# Supplementary Note: Sequence Changes in a Three-Helix Minibinder Modelled on a DjlA N-Terminal Domain-Containing Protein

Target, the co-chaperone DjlA N-terminal domain-containing protein from a Nitrospirota bacterium: MSDQQQYRREDLEKIFTACIAMSTLDGEIHLDEIKPVVSFIEGRWQSGYGDINKLSEEANESALEILKSHSLYKSLGGIAESLSGSLDQGQKDAVLKLLSTVLHADGEGHEMEHGMYDIFTRKFEA

Starting binder, a 75-residue minibinder: SMSEEEFQKFVKERAAKARLRLSKAVEERKKEVKKMLEENKNLTEEEKEKLRKELKSLELMAGIFDLKSLKKLLQ

Predicted starting complex, target first:
């Protein structure tokens, strides 16, 4: 299923936030492994959403707050629940594929990153 | 299993390592792409356009993975 329907700006921000948080937890992630995340956002960006750099700043600030908190999984669970209520199935499949790319960046994935991915799969199946 | 304090330290250390490495890689690649666009006279217009698109993406990443953001994480 393709993700042909337009994403909401708010949902693109949440997707970006989750990807930034997950990718920066992987201490071994490389530039060419993070580029698909940026390409995902750029490829789905519409001119009416405003400045993409402002969205990236907002997503990064949200990701930093998540990473600094003691409730990392709870925060990501909230993002997953919001996206589950907003995205159609093709969009959910595309987001899970993107997150899997981030998870497997160094070929092993850590237990923590697998736990975060599992949050999204569970919420998207509900 | 980790204590909450050990978990938070682990998260911060890994995130800081990743952000520092990505920040360096982004800046190095940006310099390389700019140099290619300015100096390589053998590039086709298609190749130049691909490099311009990559540069746009790298500028976006530079705003995310800069040293200021690393400082905020470590506070």
């Amino acid at each position: 299923m393709s993700d042909q329907q337009q994403y909401r700006r708010e949902d693109l921000e949440k997707i970006f936030t989750a990807c930034i948080a997950m990718s920066t937890l992987d201490g071994e992630i490389h530039l060419d492994e993070i580029k698909p995340v940026v390409s995902f956002i750029e490829g789905r960006w519409q001119s009416g959403y405003g400045d993409i750099n402002k969205l990236s700043e907002e997503a990064n600030e949200s990701a930093l707050e998540i990473l600094k908190s003691h409730s990392l999984y709870k925060s990501l669970g909230g993002i997953a629940e919001s996206l589950s209520g907003s995205l159609d199935q093709g969009q959910k499949d595309a987001v899970l594929k993107l997150l899997s790319t981030v998870l497997h960046a160094d070929g092993e994935g850590h237990e923590m990153e697998h736990g975060m991915y599992d949050i999204f799969t569970r919420k998207f199946e509900a | 299993s980790m204590s909450e304090e050990e978990f938070q330290k682990f998260v911060k250390e890994r995130a800081a390592k990743a952000r520092l490495r990505l920040s360096k890689a982004v800046e190095e690649r940006k310099k390389e792409v700019k140099k290619m666009l300015e100096e390589n006279k053998n590039l086709t217009e298609e190749e130049k356009e691909k490099l311009r698109k990559e540069l746009k993406s790298l500028e976006l990443m530079a705003g995310i993975f800069d040293l200021k953001s690393l400082k905020k994480l470590l506070q």

## The site and the starting interface

The structures and the binding outcomes described here were all computed from modelled complexes of target and binder; none was measured.

The site on the target was largely helical. Its greasy floor included Phe16, Ile20, Leu25, Leu31, Ile34, Leu64, Leu67 and Met112, and polar residues such as Lys35, Glu42, Asn60 and Glu61 lay among and around these. A loop from Asp26 to His30 formed one edge, and Ser69 and His70 lay in another loop.

The starting binder covered this surface with three helices. In helix 1, Phe7, Phe10 and Val11 packed on target residues including Leu72, Met112 and Leu25. In helix 2, Leu60, Met61 and Ile64 filled the floor around target Phe16, Ile34 and Ile52. Phe65 sat in the following loop, and helix 3 brought Ser69, Lys72 and Leu73 to the target's Asn60, Glu61, Leu64 and Leu67.

Each trial below was compared with the running best, which at first was the starting binder.

## The third helix and the loop before it

Trial 1 introduced p.Lys72Glu in helix 3. Annotation for p.Lys72Glu: predicted to be strongly affinity-reducing, so the running best stayed as it was. Lys72 had formed a salt bridge with target Glu61 and packed on target Leu64, while its backbone hydrogen-bonded to target Lys68. The model did not place Glu72 reliably, but the change put a negative charge opposite Glu61, and repulsion in place of attraction probably contributed.

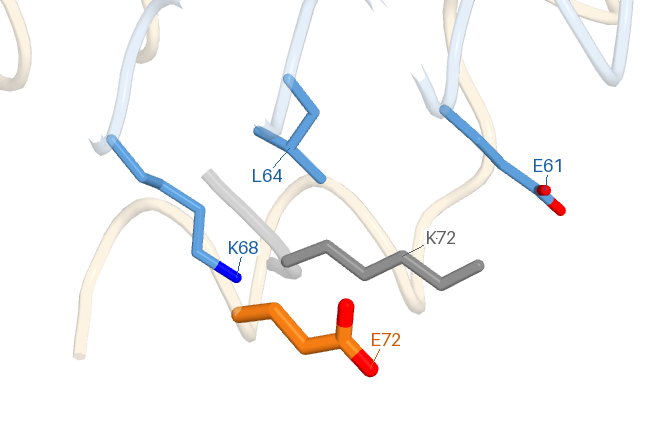
Close-up of p.Lys72Glu with target Glu61, Leu64 and Lys68; the old side chain is gray, the new one orange and the target's residues blue. In every panel, a dashed line is a polar contact in that particular model; a bond that most other predictions lack is treated as absent in the text.

Trial 2 introduced p.Ser69Lys, one turn earlier in helix 3. When introduced into this binder, p.Ser69Lys was predicted to impair binding to the target, and it was not kept. Ser69 had hydrogen-bonded to target Asn60. No trustworthy position emerged for Lys69; a likely reason for the loss is that a long, charged side chain fitted poorly where a small polar one had sat.

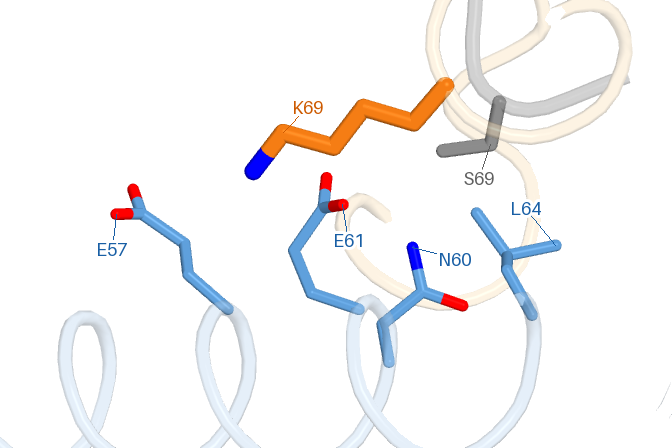
Close-up of p.Ser69Lys, laid onto the earlier design's pose, with target Glu57, Asn60, Glu61 and Leu64.

Trial 3 introduced p.Phe65Ile in the loop between helices 2 and 3. Following p.Phe65Ile, predicted binding to the target was greatly reduced, and Phe65 was retained. Its ring had packed on target Thr24 and Ile34. The new contacts could not be read with confidence, but isoleucine is smaller and lacks the aromatic ring, so it probably covered this patch less well.

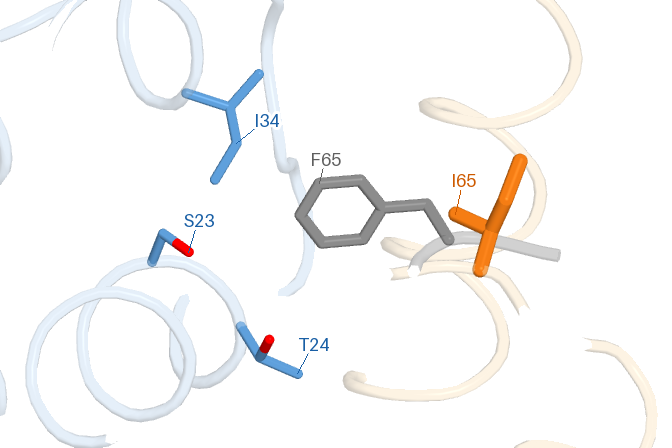
Close-up of p.Phe65Ile with target Ser23, Thr24 and Ile34.

## The polar edge of the first helix

Trial 4 combined two changes in helix 1, p.Arg14His + p.Arg21Glu. With both introduced, the predicted affinity of the binder for the target fell, and the running best was again unchanged. Arg14 had packed on target Leu25 and His110, and its side chain had hydrogen-bonded to the backbone of Leu25. The side chain of Arg21 had hydrogen-bonded to the backbone of target Gly27 and Glu28 and to His30. Neither replacement was placed reliably. Glu21 would have brought a negative charge towards target Glu28, a plausible penalty, but the trial could not divide the loss between the two changes.

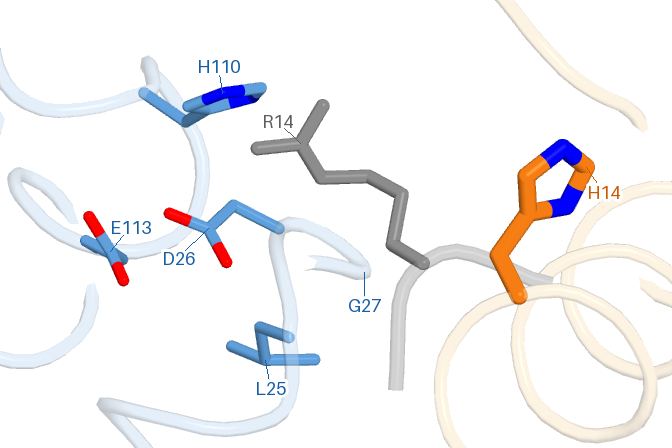
Close-up of p.Arg14His with target Leu25, Asp26, Gly27, His110 and Glu113.

Trial 5 introduced p.Gln8Glu near the start of helix 1. Engagement of the target by the p.Gln8Glu variant was predicted to wane severely, and Gln8 stayed. It had packed on target His70. The two side chains are similar in size, so the added negative charge is the main difference, but the model gave no dependable view of Glu8 and the contacts do not explain so large a loss.

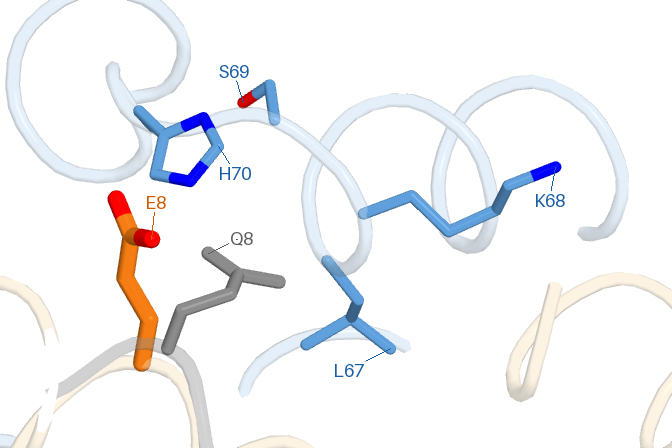
Close-up of p.Gln8Glu, laid onto the earlier design's pose, with target Leu67, Lys68, Ser69 and His70.

## The end of the second helix

Trial 6 introduced p.Gly63Arg in helix 2. Annotation for p.Gly63Arg: predicted to be strongly affinity-enhancing, and the variant became the running best. Gly63 had only come near target Asn60. Arg63 packed on target Asn53 and formed a salt bridge with target Glu57, an attraction between opposite charges that may account for the gain. Nearby, binder Leu60 exchanged packing on Asn53 for packing on target Phe16.

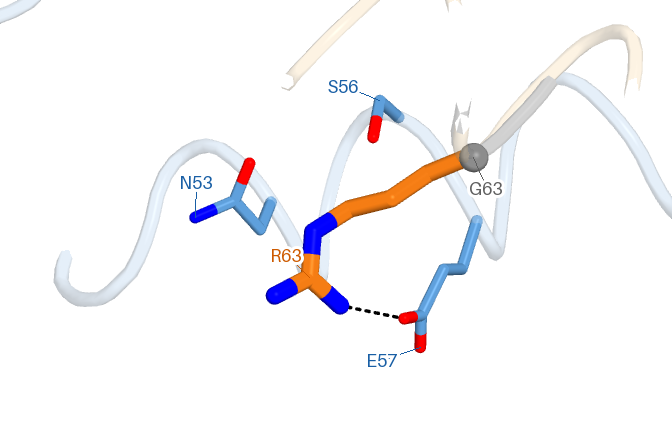
Close-up of p.Gly63Arg with target Asn53, Ser56 and Glu57.

## Contacts along target residues 60 to 70

Trial 7 combined p.Glu5Asp in helix 1 with p.Lys72Glu in helix 3, now alongside Arg63. When introduced into this binder, p.Glu5Asp + p.Lys72Glu was predicted to impair binding to the target severely, and neither change was carried forward. Position 5 had no steady target contact before or after. Glu72 lost the salt bridge with target Glu61 and lay only loosely near Leu64 and Lys68. Charge repulsion again offers a plausible reason, although the pair was not separated here.

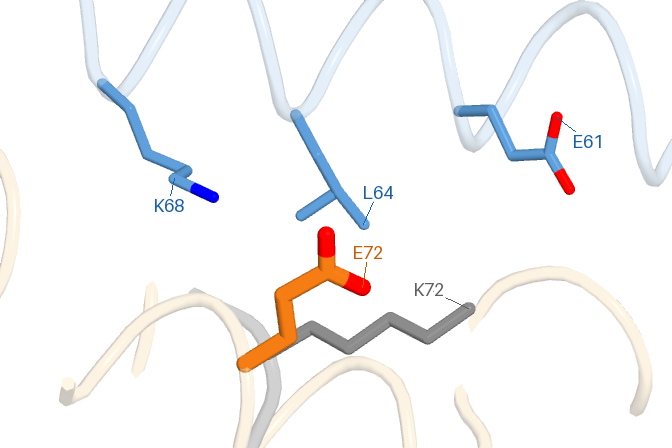
Close-up of p.Lys72Glu with target Glu61, Leu64 and Lys68.

Trial 8 introduced p.Lys72Asp at the same helix 3 position. Following p.Lys72Asp, predicted binding to the target was greatly reduced, and Lys72 was kept. Asp72 could not be placed with confidence. Like glutamate, it replaced the positive partner of target Glu61 with a negative charge, and it is also shorter than lysine; the charge reversal probably mattered.

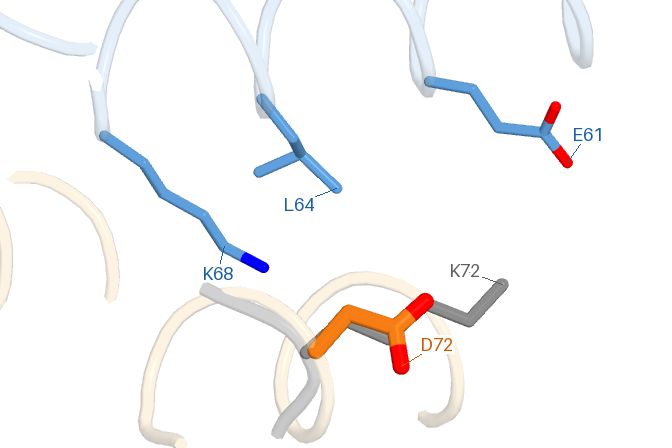
Close-up of p.Lys72Asp with target Glu61, Leu64 and Lys68.

Trial 9 introduced p.Gln8Asn in helix 1. With p.Gln8Asn introduced, the predicted affinity of the binder for the target fell steeply, and the running best stood. Gln8 had packed on target Ser69 and His70, and its side chain had hydrogen-bonded to the backbone of Ser69. Asn8 merely approached Lys68, Ser69 and His70, probably because its side chain is shorter. Packing on target Thr24 by binder Ala18 and Phe65 was also lost.

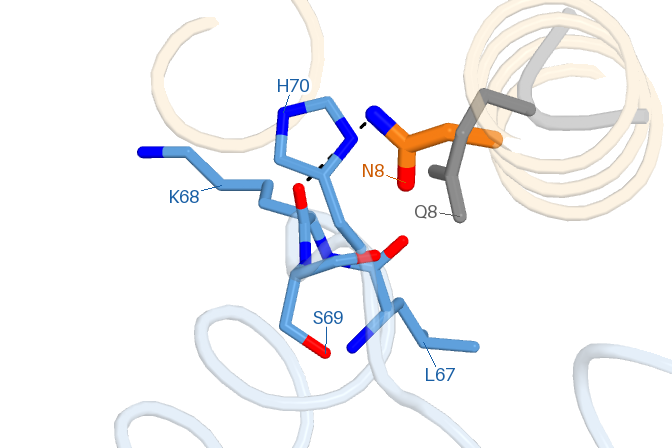
Close-up of p.Gln8Asn with target Leu67, Lys68, Ser69 and His70.

Trial 10 combined p.Lys12Met in helix 1 with p.Ser69Lys in helix 3. Engagement of the target by the p.Lys12Met + p.Ser69Lys variant was predicted to wane severely, and both changes were dropped. Lys12 had only skirted target Leu67, whereas Ser69 had hydrogen-bonded to target Asn60. Neither new side chain was positioned reliably. The bulk and charge of Lys69 may again have been poorly accommodated, but the share due to Met12 is unknown.

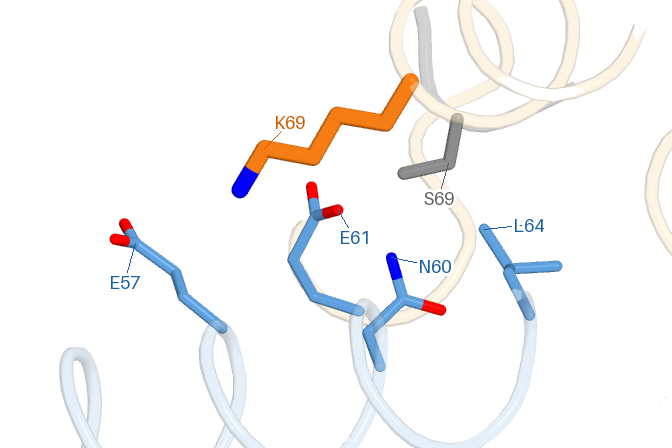
Close-up of p.Ser69Lys with target Glu57, Asn60, Glu61 and Leu64.

## The middle of the first helix and its neighbours

Trial 11 combined p.Arg19Tyr in helix 1 with p.Lys41Thr in the loop between helices 1 and 2. Annotation for p.Arg19Tyr + p.Lys41Thr: predicted to be affinity-enhancing, and the pair was carried forward as the new running best. Tyr19 kept the contacts of Arg19, packing on target Thr24 and Leu64 and hydrogen-bonding to Asn60. Position 41 had no steady target contact in either form. An aromatic ring may suit this partly greasy spot better than a charged chain, but the changes were not tested apart. Binder Leu22 and Met61 also gained packing on target Ile34.

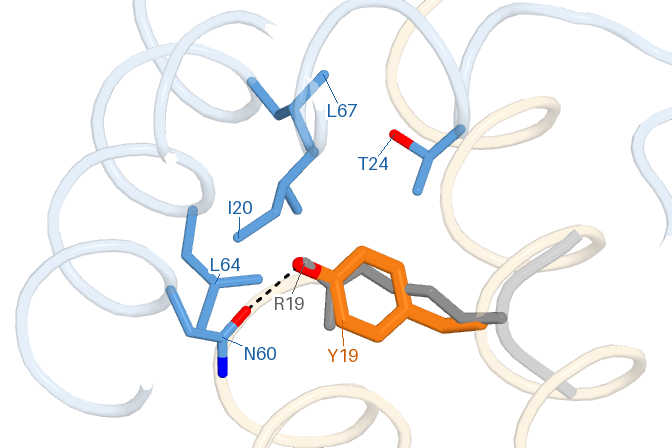
Close-up of p.Arg19Tyr with target Ile20, Thr24, Asn60, Leu64 and Leu67.

Trial 12 introduced p.Arg63Gly, restoring the original helix 2 residue beside Tyr19 and Thr41. When introduced into this binder, p.Arg63Gly was predicted to have almost no effect on binding to the target, and the running best kept Arg63. The change removed the salt bridge with target Glu57 and the packing and hydrogen bond with Asn53. The contacts do not explain why losing them cost so little here; the value of Arg63 may depend on the rest of the binder.

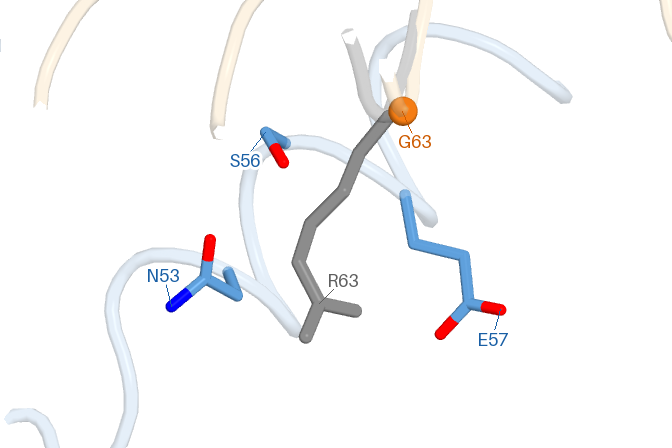
Close-up of p.Arg63Gly with target Asn53, Ser56 and Glu57.

Trial 13 introduced p.Gln8Val in helix 1. Following p.Gln8Val, predicted binding to the target was essentially unaltered, and Gln8 remained in the running best. Val8 still packed on target His70, as Gln8 had, which may be why an uncharged, nonpolar side chain was tolerated. Binder Arg21 lost its hydrogen bond to the backbone of target Gly27.

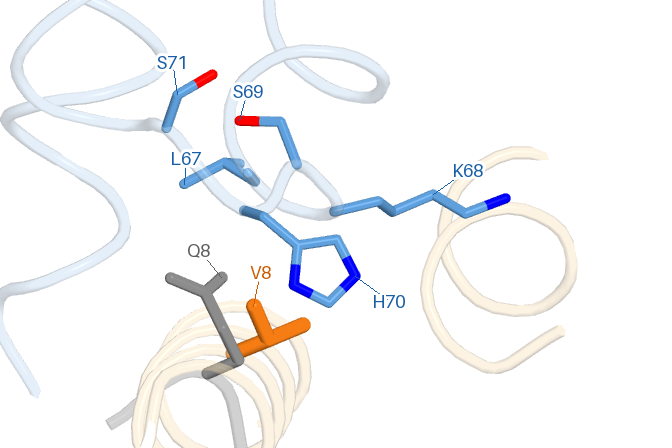
Close-up of p.Gln8Val with target Leu67, Lys68, Ser69, His70 and Ser71.

Trial 14 introduced p.Ala15Leu on the target-facing side of helix 1. With p.Ala15Leu introduced, the predicted affinity of the binder for the target fell steeply, and Ala15 stayed. Ala15 had packed on target Leu67; Leu15 packed on Thr24 and Leu64 instead, and the whole pose shifted. Binder Phe7 lost target Leu72, Tyr73 and Met112, moving to Lys68 and His70. The larger side chain probably did not fit without displacing the helix.

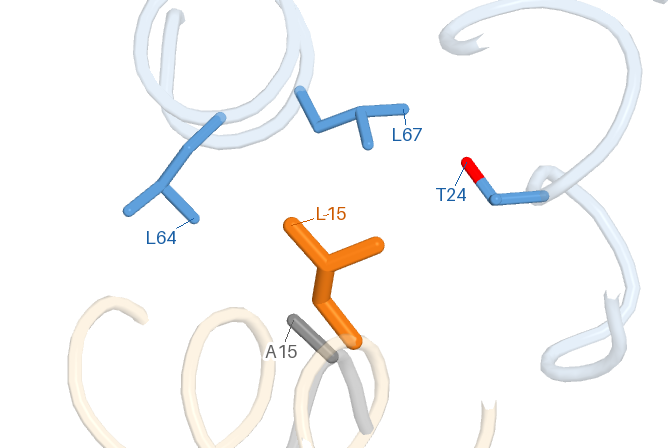
Close-up of p.Ala15Leu, with the old binder laid onto the new pose, and target Thr24, Leu64 and Leu67.

Trial 15 combined p.Arg21Ile in helix 1 with p.Lys72Gly in helix 3. Engagement of the target by the p.Arg21Ile + p.Lys72Gly variant was predicted to wane severely, and the running best was unchanged. Arg21 had hydrogen-bonded to the backbone of target Gly27, and Lys72 had paired with target Glu61. Neither replacement was placed reliably, but neither side chain can form a salt bridge, so losing the pairing with Glu61 probably contributed. The effect of Ile21 alone remains unknown.

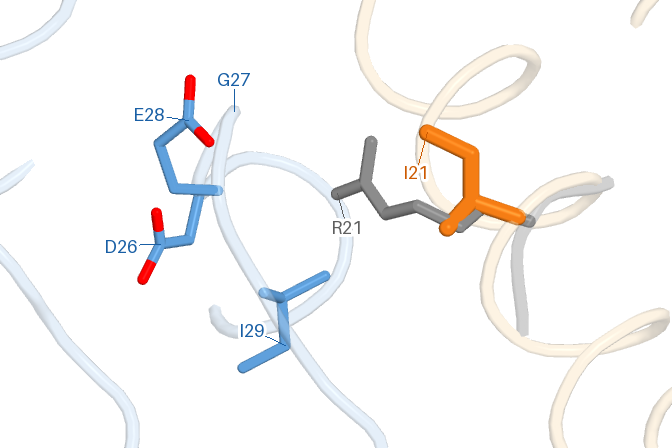
Close-up of p.Arg21Ile, laid onto the earlier design's pose, with target Asp26, Gly27, Glu28 and Ile29.

## Outer contacts of helices 1 and 2

Trial 16 combined p.Phe10Tyr and p.Val26Thr, both in helix 1. Annotation for p.Phe10Tyr + p.Val26Thr: predicted to be roughly affinity-neutral, and the pair was not adopted. Tyr10 still packed on target Met112, consistent with its retained aromatic ring, and position 26 stayed only marginally close to target Leu31.

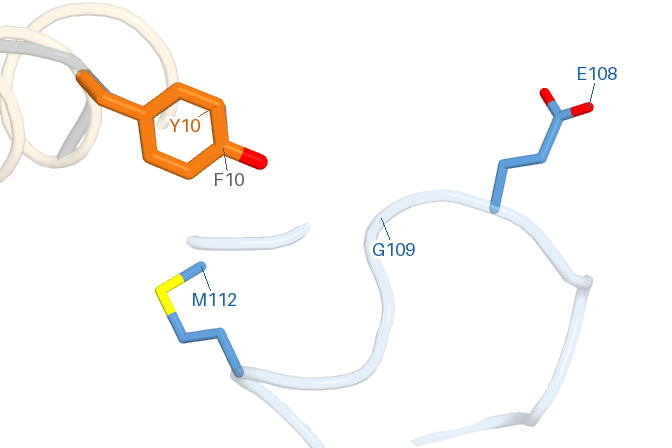
Close-up of p.Phe10Tyr with target Glu108, Gly109 and Met112.

Trial 17 introduced p.Ser57Gly in helix 2. When introduced into this binder, p.Ser57Gly was predicted to have little or no effect on binding to the target, and Ser57 was retained. Its hydrogen bond to target Glu42 disappeared, leaving Gly57 only near Val38 and Glu42, and binder Leu60 lost its packing on Val38. That polar contact may have contributed little.

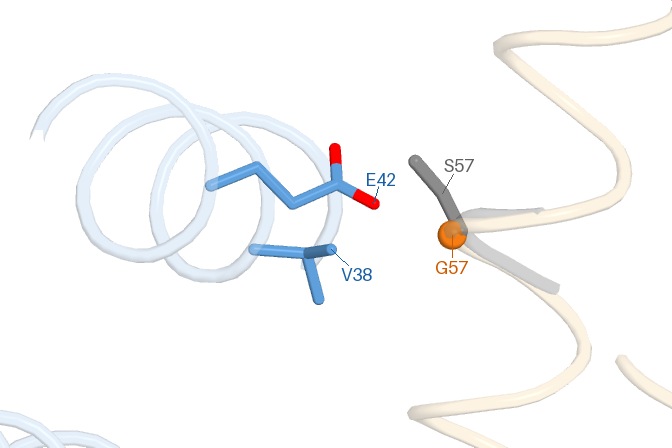
Close-up of p.Ser57Gly with target Val38 and Glu42.

## The final design

The best design overall was the one reached in trial 11, carrying p.Gly63Arg, p.Arg19Tyr and p.Lys41Thr. Its binding was predicted to be far better than that of the starting binder.

Final binder: SMSEEEFQKFVKERAAKAYLRLSKAVEERKKEVKKMLEENTNLTEEEKEKLRKELKSLELMARIFDLKSLKKLLQ

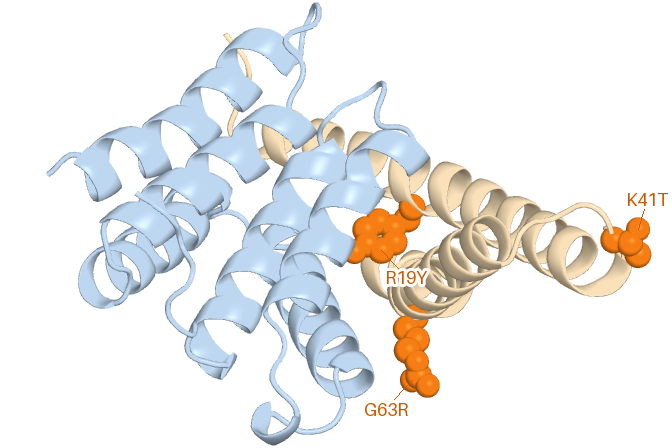
The whole final complex, with the target pale blue, the binder pale orange and the side chains that differ from the start shown as orange spheres.

## What this target wants from a binder

The predictions favored a positive charge at binder position 72, facing target Glu61. Glutamate and aspartate each did badly there alone, and glycine did badly in a combined trial. Position 69 favored a small polar residue beside target Asn60; lysine was unfavorable alone and again in combination. At position 65, the large aromatic ring of phenylalanine was favored over isoleucine against target Thr24 and Ile34.

On helix 1, position 15 favored a small residue, since leucine came with a shifted pose. Position 8 favored a side chain that keeps its packing on target His70: glutamine and valine were predicted to be about equal, while asparagine and glutamate were best avoided. Tyrosine at 19 looked favorable against target Thr24, Leu64 and Asn60, though it was tested only together with Thr41. Position 10 accepted either phenylalanine or tyrosine against target Met112. Arginine at 14 and 21 remains a cautious choice, because changes there were tried only in combinations.

Arginine at 63 could pair with target Glu57 and helped greatly in the starting binder, yet returning to glycine later made little difference, so its benefit appears to depend on context. Serine at 57 seemed dispensable. The remaining greasy contacts, including Phe7, Val11, Leu60, Met61, Ile64 and Leu73, were never changed directly; the models place them at the core of the interface, but their individual worth is untested.